Side-chain changes in a minibinder against an iron-responsive transcriptional regulator

The target is an iron-responsive transcriptional regulator, with the sequence: MRLTKQTNYAVRMLMYCAANEGKLSRIPEIARAYGVSELFLFKILQPLNKAGLVETVRGRNGGVRLGKPAEKISLFDVVRVTEDSFAMAECFEDGAVECPLVDSCGLNSALRKALNAFFDVLAEYSIDDLVKARPQINFLLGIDTEMPKIAALPAA

The starting minibinder has the sequence: ETRWQRLMRRARRSVVRAFARLFARAAASGGPSPRHERIIESISNLFERLRDLMNRLHDAGVARGSDGLPSEADLDRLERAIAETEAEYDRLLQ

A model of the two together, with the target as the first chain:
Amino acid sequence: MRLTKQTNYAVRMLMYCAANEGKLSRIPEIARAYGVSELFLFKILQPLNKAGLVETVRGRNGGVRLGKPAEKISLFDVVRVTEDSFAMAECFEDGAVECPLVDSCGLNSALRKALNAFFDVLAEYSIDDLVKARPQINFLLGIDTEMPKIAALPAA
Amino acid sequence: ETRWQRLMRRARRSVVRAFARLFARAAASGGPSPRHERIIESISNLFERLRDLMNRLHDAGVARGSDGLPSEADLDRLERAIAETEAEYDRLLQ
Repeated sequence: MRLTKQTNYAVRMLMYCAANEGKLSRIPEIARAYGVSELFLFKILQPLNKAGLVETVRGRNGGVRLGKPAEKISLFDVVRVTEDSFAMAECFEDGAVECPLVDSCGLNSALRKALNAFFDVLAEYSIDDLVKARPQINFLLGIDTEMPKIAALPAA
Repeated sequence: ETRWQRLMRRARRSVVRAFARLFARAAASGGPSPRHERIIESISNLFERLRDLMNRLHDAGVARGSDGLPSEADLDRLERAIAETEAEYDRLLQ
């Protein structure tokens, strides 16, 4: 099981905004930081904005910022918005009508239990946790570039 | 993952490794010194030049309508710049 490219970059977009807290982040800057197209980021932005995970500000000085505090946005919140296939795992969407034993299917019950466990783990990690696990993130991404300090960097 | 994204990751990993090497030496020698601070500045300036190059290559790709994907010639140029920068990290950290 692999998370989609959309989910990966949705998490990265939220991390960028968290690292740039207090300022609007511009889509071209995020695109440069991650080596992706602006069009791709606009596609990702739509469901995040609809779910309230980001706010968009139109206009000349517009941009994006987190829609709520980084410590309140879990990986589960992101995956739920960006991964349609998890909702489709239920009876495999091809034709729940074709399986007359869907409600009694042990395989679907096991898959639901596994998905719930996966979601429970993702709910334990916030965007804030991910940013804090990467102490050089601002320097690497070019956000408010201060030189790294020896005391602030983890041992290798 | 594209060649472009692999090169960006290589550039970022190399600077993280360079700082990790320096900080291990500083810890082993009883803490940072003015020499360590000068090396931090040198490593930082080298990476900033790579980041500026990566930004310019992305912008050129956008201007060409390739969705920010640099040309293969530009990627060759970036790869050489990364290798030169990695060599400079090694000289600073000898």

Every structure and every effect on binding described here is computed, not measured.

The first design makes the change F23A and behaves, in prediction, as a greatly improved binder. In helix 1 of the binder, Phe23 lies against target Ile150 and Leu153. Alanine keeps only Leu153, but binder Leu22 and Glu37 now reach Ile150, and binder Phe19 meets target Gln136. The ring may have been holding its neighbours away from the target. This design becomes the current lead.

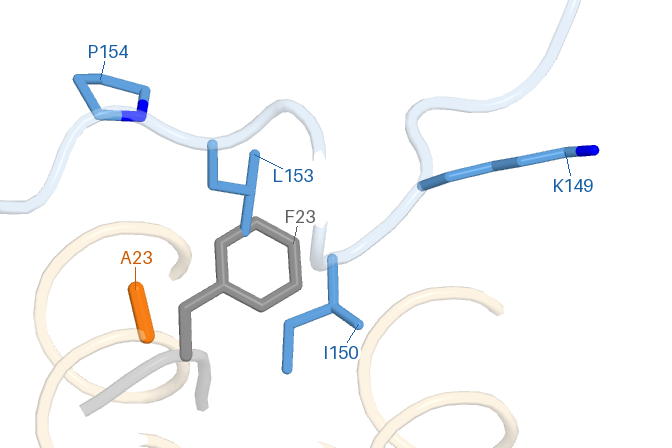
F23A beside target Ile150 and Leu153, with the old side chain in gray, the new one in orange and target residues in blue. Only one of the repeated predictions is pictured each time, with dashes for its possible hydrogen bonds; only those that persist from model to model count as bonds in the text.

Q5I with R51P in the binder: by prediction, likely a far poorer binder than the current lead. Gln5 in helix 1 hydrogen-bonds to target Tyr9, while Arg51 in helix 2 bonds to the backbone of target Phe139 and touches Gly142. The variant cannot be placed reliably on the target. Neither new side chain can form those bonds, and proline may also distort the helix, but the two effects cannot be separated. Both changes are dropped.

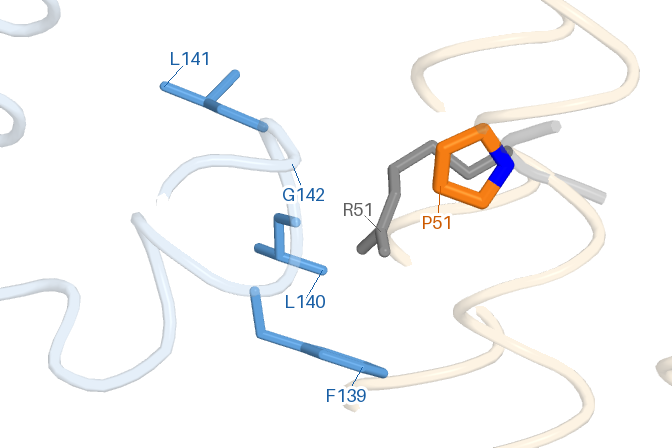
R51P laid onto the earlier design's pose, near target Phe139, Leu140 and Gly142.

On the next prediction, M8F would make binding weaker. Binder Met8, in helix 1, rests on target Tyr34 and Gly35. Phenylalanine keeps both and adds Ala33, and binder Trp4 gains a hydrogen bond to the Gly35 backbone. However, binder Arg12 no longer lies against target Leu140, so the rigid ring may cost more nearby than it gains locally. Met8 stays.

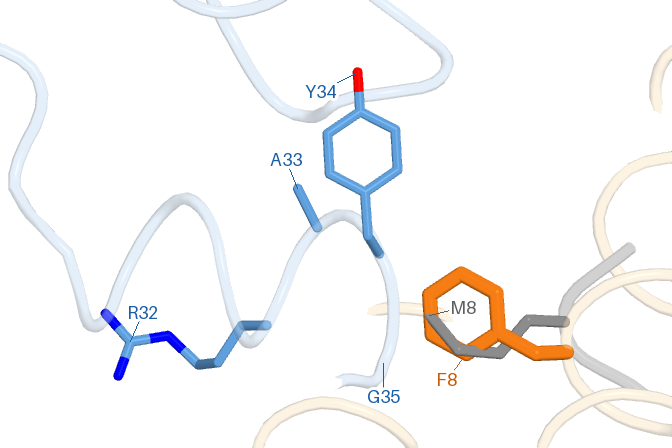
M8F with target Ala33, Tyr34 and Gly35.

Variant F47I is modelled as a severely compromised binder. Phe47, in binder helix 2, sits against target Phe139 and Leu140, and with isoleucine there is no dependable bound arrangement. Isoleucine is also hydrophobic, but it is shorter and branches next to the backbone, so this patch probably needs the reach and flat face of the ring. Phe47 is kept.

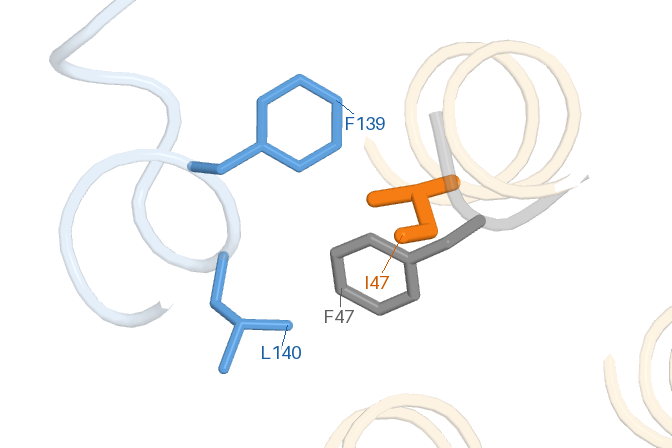
F47I with target Phe139 and Leu140.

D67F in the binder: expected to bind more poorly than the current lead. Binder Asp67 sits in a loop and touches target Ser37, as does the phenylalanine, so the contacts do not explain the loss. A small polar side chain may simply suit a loop beside a serine better than a hydrophobic ring does. The change is set aside.

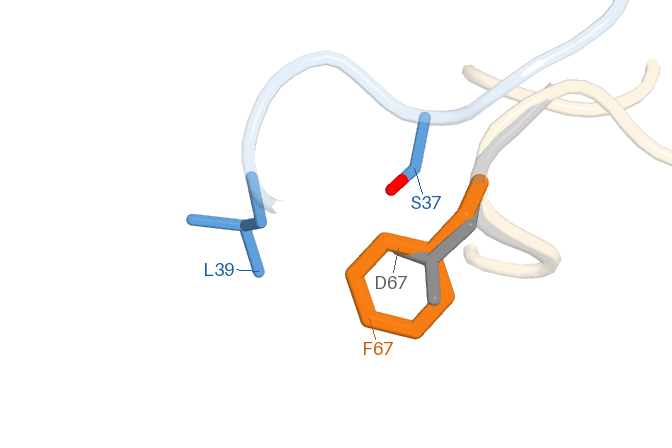
D67F near target Ser37 and Leu39.

As computed, R12A would make binding much weaker. From helix 1, binder Arg12 hydrogen-bonds to the backbone of target Ala33 and lies along Leu140. Alanine loses the bond and only grazes Leu140, the binder shifts on the target, and binder Phe19 parts from target Gln136. Arginine appears to hold the binder in register by bridging two stretches of the target, and it stays.

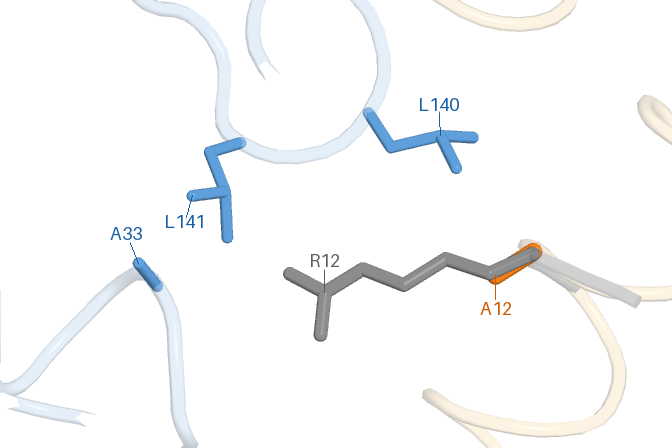
R12A with target Ala33, Leu140 and Leu141.

Variant N55F behaves as an improved binder in the prediction. Asn55, in binder helix 2, touches only target Arg32, whereas phenylalanine covers Arg32, Ala33 and Gly142. The ring plausibly buries the nonpolar stem of the arginine and fills space beside two small residues that asparagine does not reach. The current lead now carries F23A and N55F.

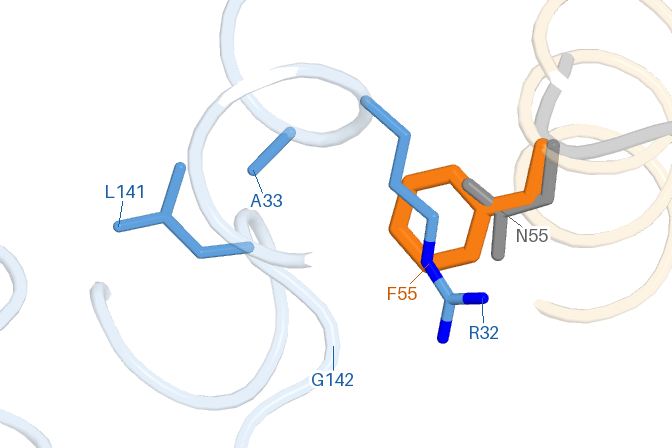
N55F among target Arg32, Ala33 and Gly142.

W4F with E41Q in the binder: predicted to be a better binder than the current lead. Position 4, in helix 1, rests on target Gly35 with either ring, and position 41, in helix 2, only brushes target Met147 before and after. The gains appear at binder His58, which now meets Gly35 and hydrogen-bonds to the backbones of target Ala31 and Val36. A smaller ring at position 4 may let this end settle closer, though neither change is tested alone. Both join the current lead.

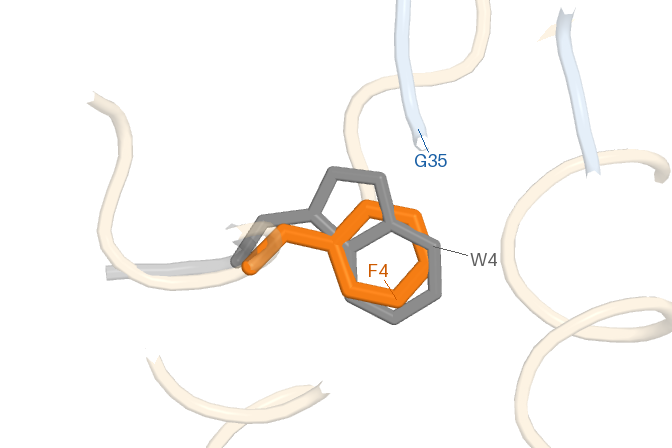
W4F beside target Gly35.

On this prediction, H58Y would weaken binding greatly. His58, in binder helix 2, fits against target Ala31, Arg32 and Gly35 while bonding to the Ala31 and Val36 backbones. The tyrosine variant gives no trustworthy model of the complex. Its hydroxyl lies much farther out than the ring nitrogens of histidine, so it probably cannot make the same bonds in the same space. His58 stays.

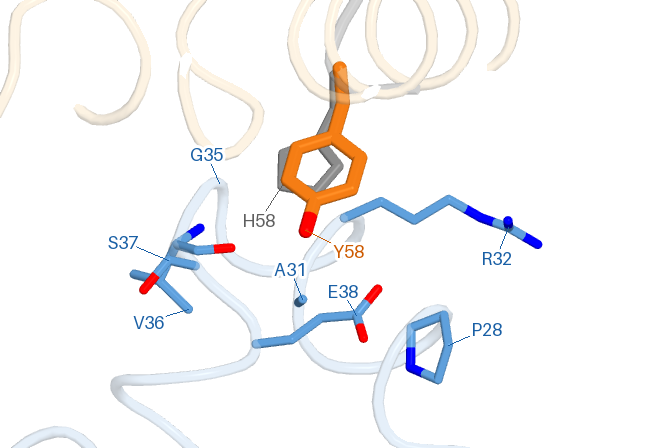
H58Y laid onto the earlier design's pose, with target Ala31, Arg32, Gly35 and Val36.

Variant A26I comes out as a heavily compromised binder in the calculation. Both side chains at this helix 1 position touch target Ile150, and the differences lie elsewhere. Binder Gln5 loses its bond to target Tyr9, and binder Arg12 loses its bonds to the target's Ala33 and Leu140 backbones and comes near the like charge of the target's own Arg12. New contacts from binder Val15 to target Gln136 and Leu140 do not compensate. The added bulk seems to lever the helix out of place, and Ala26 is retained.

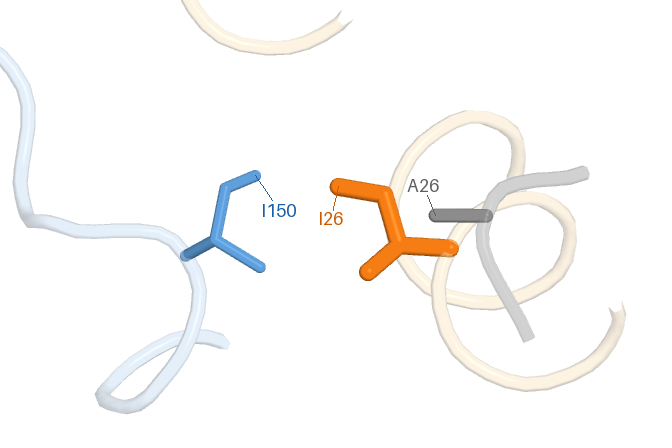
A26I beside target Ile150.

F19M in the binder: likely on par with the current lead in predicted binding. Methionine at this helix 1 position touches the same target residues as the ring, namely Phe139, Pro148 and Leu153, although binder His58 loses its bond to the target Ala31 backbone. The site appears to need a sizeable hydrophobic group, aromatic or not. The current lead keeps Phe19.

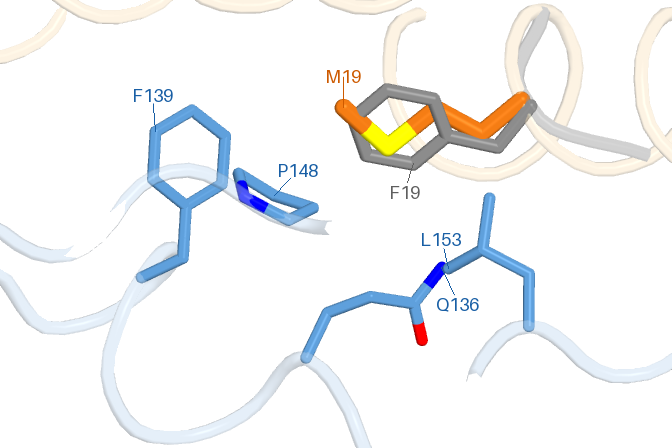
F19M among target Phe139, Pro148 and Leu153.

As modelled, R51V with F55Y would make binding far weaker. In helix 2 of the current lead, Arg51 bonds to the target Phe139 backbone and Phe55 covers target Arg32 and Ala33. The variant has no convincing position on the target. Valine cannot supply that bond and is a poor helix former, while tyrosine adds a hydroxyl that may lack a partner. Either could be responsible, and neither is carried forward.

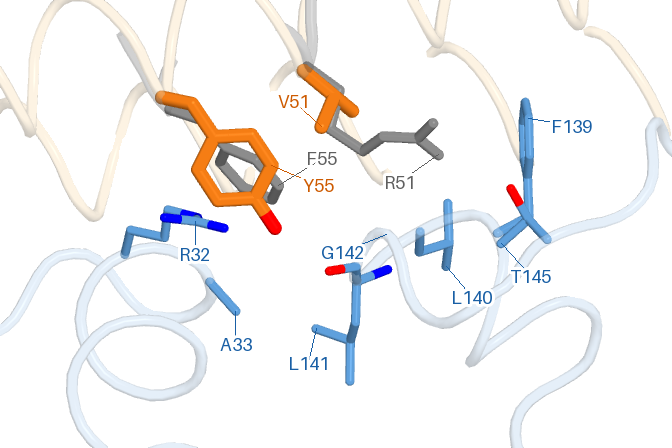
R51V and F55Y laid onto the earlier design's pose, with target Arg32, Ala33, Phe139 and Gly142.

The variant with E37Q and H58W is predicted to behave as a badly compromised binder. In helix 2, Glu37 touches target Ile150 and His58 bonds to the target backbone at Ala31 and Val36. With both replaced, the binder's placement becomes uncertain. An oversized ring at position 58 would agree with the H58Y result, but a contribution from E37Q cannot be excluded. The current lead is unchanged.

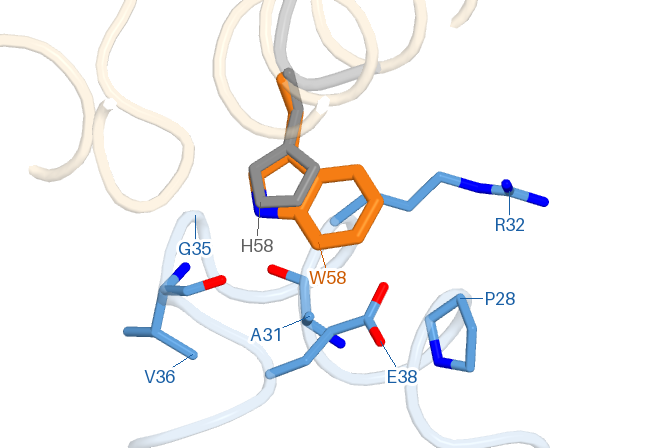
H58W laid onto the earlier design's pose, near target Ala31, Arg32, Gly35 and Val36.

A23R with E37D in the binder: computed to be a much poorer binder than the current lead. Ala23 in helix 1 meets target Leu153 and Glu37 in helix 2 meets Ile150, and no reliable complex emerges once they are changed. Arginine restores bulk and adds charge beside a hydrophobic residue, and aspartate may be too short to reach Ile150. Their shares of the loss are unknown, and both are discarded.

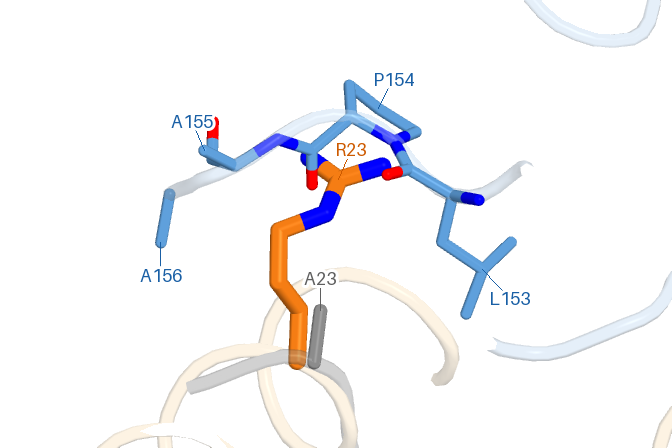
A23R laid onto the earlier design's pose, beside target Leu153, Pro154 and Ala156.

According to the prediction, F55W would make binding weaker. Binder Phe55 lies on target Arg32 and Ala33. Tryptophan keeps Arg32 but trades Ala33 for Gly142, and the salt bridge from binder Asp59 to Arg32 is lost. The larger ring may push that arginine away from its partner, one turn along helix 2. Phe55 stays.

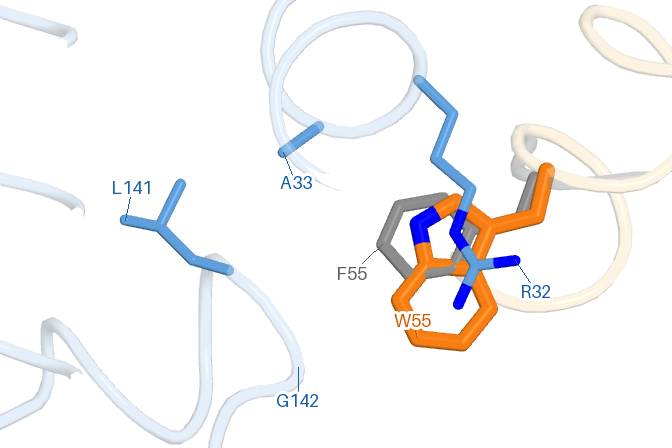
F55W with target Arg32, Ala33 and Gly142.

Variant D67L behaves as a severely compromised binder when modelled. The binder's loop residue Asp67 touches target Ser37, but the leucine variant cannot be positioned with confidence. Leucine is smaller than phenylalanine yet fares worse here, so bulk alone is an unlikely cause. Both remove a carboxylate that may help shape the loop or keep it solvated. Asp67 is kept.

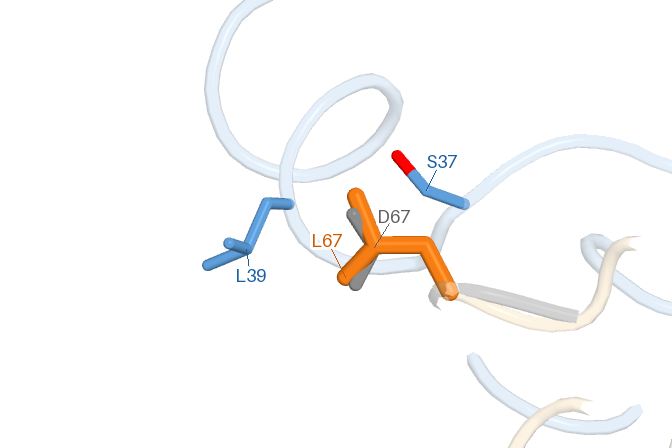
D67L laid onto the earlier design's pose, near target Ser37 and Leu39.

M8V with S44T in the binder: expected to bind far more poorly than the current lead. Met8 in helix 1 reaches target Tyr34 and Gly35, and Ser44 in helix 2 sits against target Phe139 and Met147. The variant yields no credible bound structure. Both new side chains branch close to the backbone, which helices tend to disfavor. Valine may also fall short and threonine may crowd its site, but neither is isolated. Both changes are dropped.

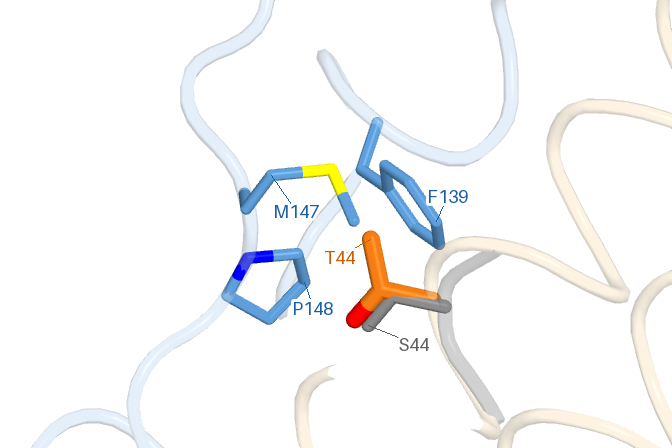
S44T laid onto the earlier design's pose, with target Phe139, Met147 and Pro148.

On this prediction, N45L with R51K would leave binding about the same. Both lie in binder helix 2. Lysine keeps the arginine's bond to the target Phe139 backbone and its contact with Gly142, which suggests that either long, positive side chain can serve. Leu45 rests on target Met147, which Asn45 hardly reaches, but binder Ser44 loses Met147 and binder Gln5 loses a bond to the target Gly35 backbone. Gains and losses may cancel, and the current lead stands.

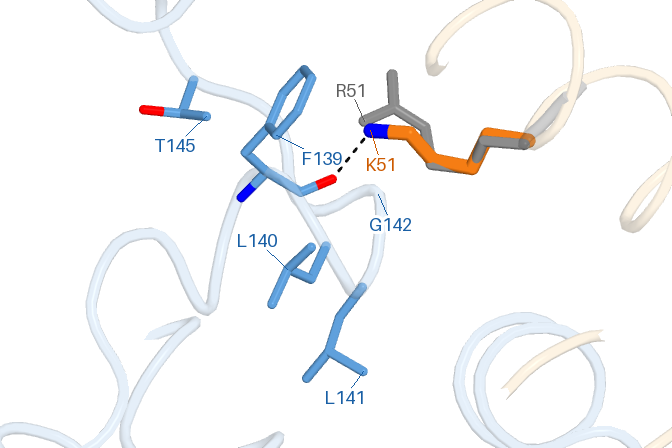
R51K with target Phe139, Leu140 and Gly142.

The best design overall carries W4F, F23A, E41Q and N55F. It has a confidently modelled interface and is predicted to bind far better than the start. Its sequence is: ETRFQRLMRRARRSVVRAFARLAARAAASGGPSPRHERIIQSISNLFERLRDLMFRLHDAGVARGSDGLPSEADLDRLERAIAETEAEYDRLLQ

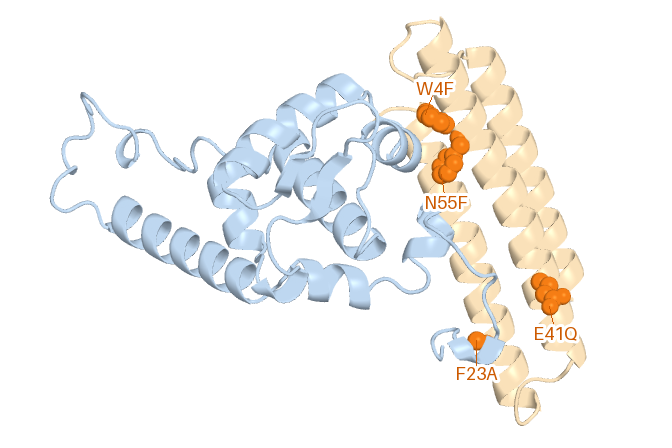
The whole final complex, with the target in pale blue, the binder in pale orange and the side chains that differ from the start as orange spheres.

The predictions favor a binder that covers target Phe139 and Leu140 with large hydrophobic side chains: phenylalanine at binder position 47, and phenylalanine or methionine at 19. Around this core they favor hydrogen bonds to the target backbone, from Arg12, from arginine or apparently lysine at 51, and from a compact His58.

Along target Ala31 to Ser37, the favored binder has a flexible Met8, a phenylalanine at 55 that leaves room for the salt bridge from Asp59 to target Arg32, and a polar Asp67 in the loop. Phe4 is favored too, though only as tested together with Gln41. Facing target Ile150 and Leu153, the predictions prefer alanine at binder positions 23 and 26, which seems to let the surrounding residues close in.

They disfavor added bulk at 23, 26 and 58, phenylalanine at 8, tryptophan at 55, hydrophobic residues at 67, and shorter side chains at 12 and 47. Proline and valine at 51 also look unsuitable, although each appears only alongside another change. Against this target, a new contact is seldom predicted to help if it disturbs the ones already in place.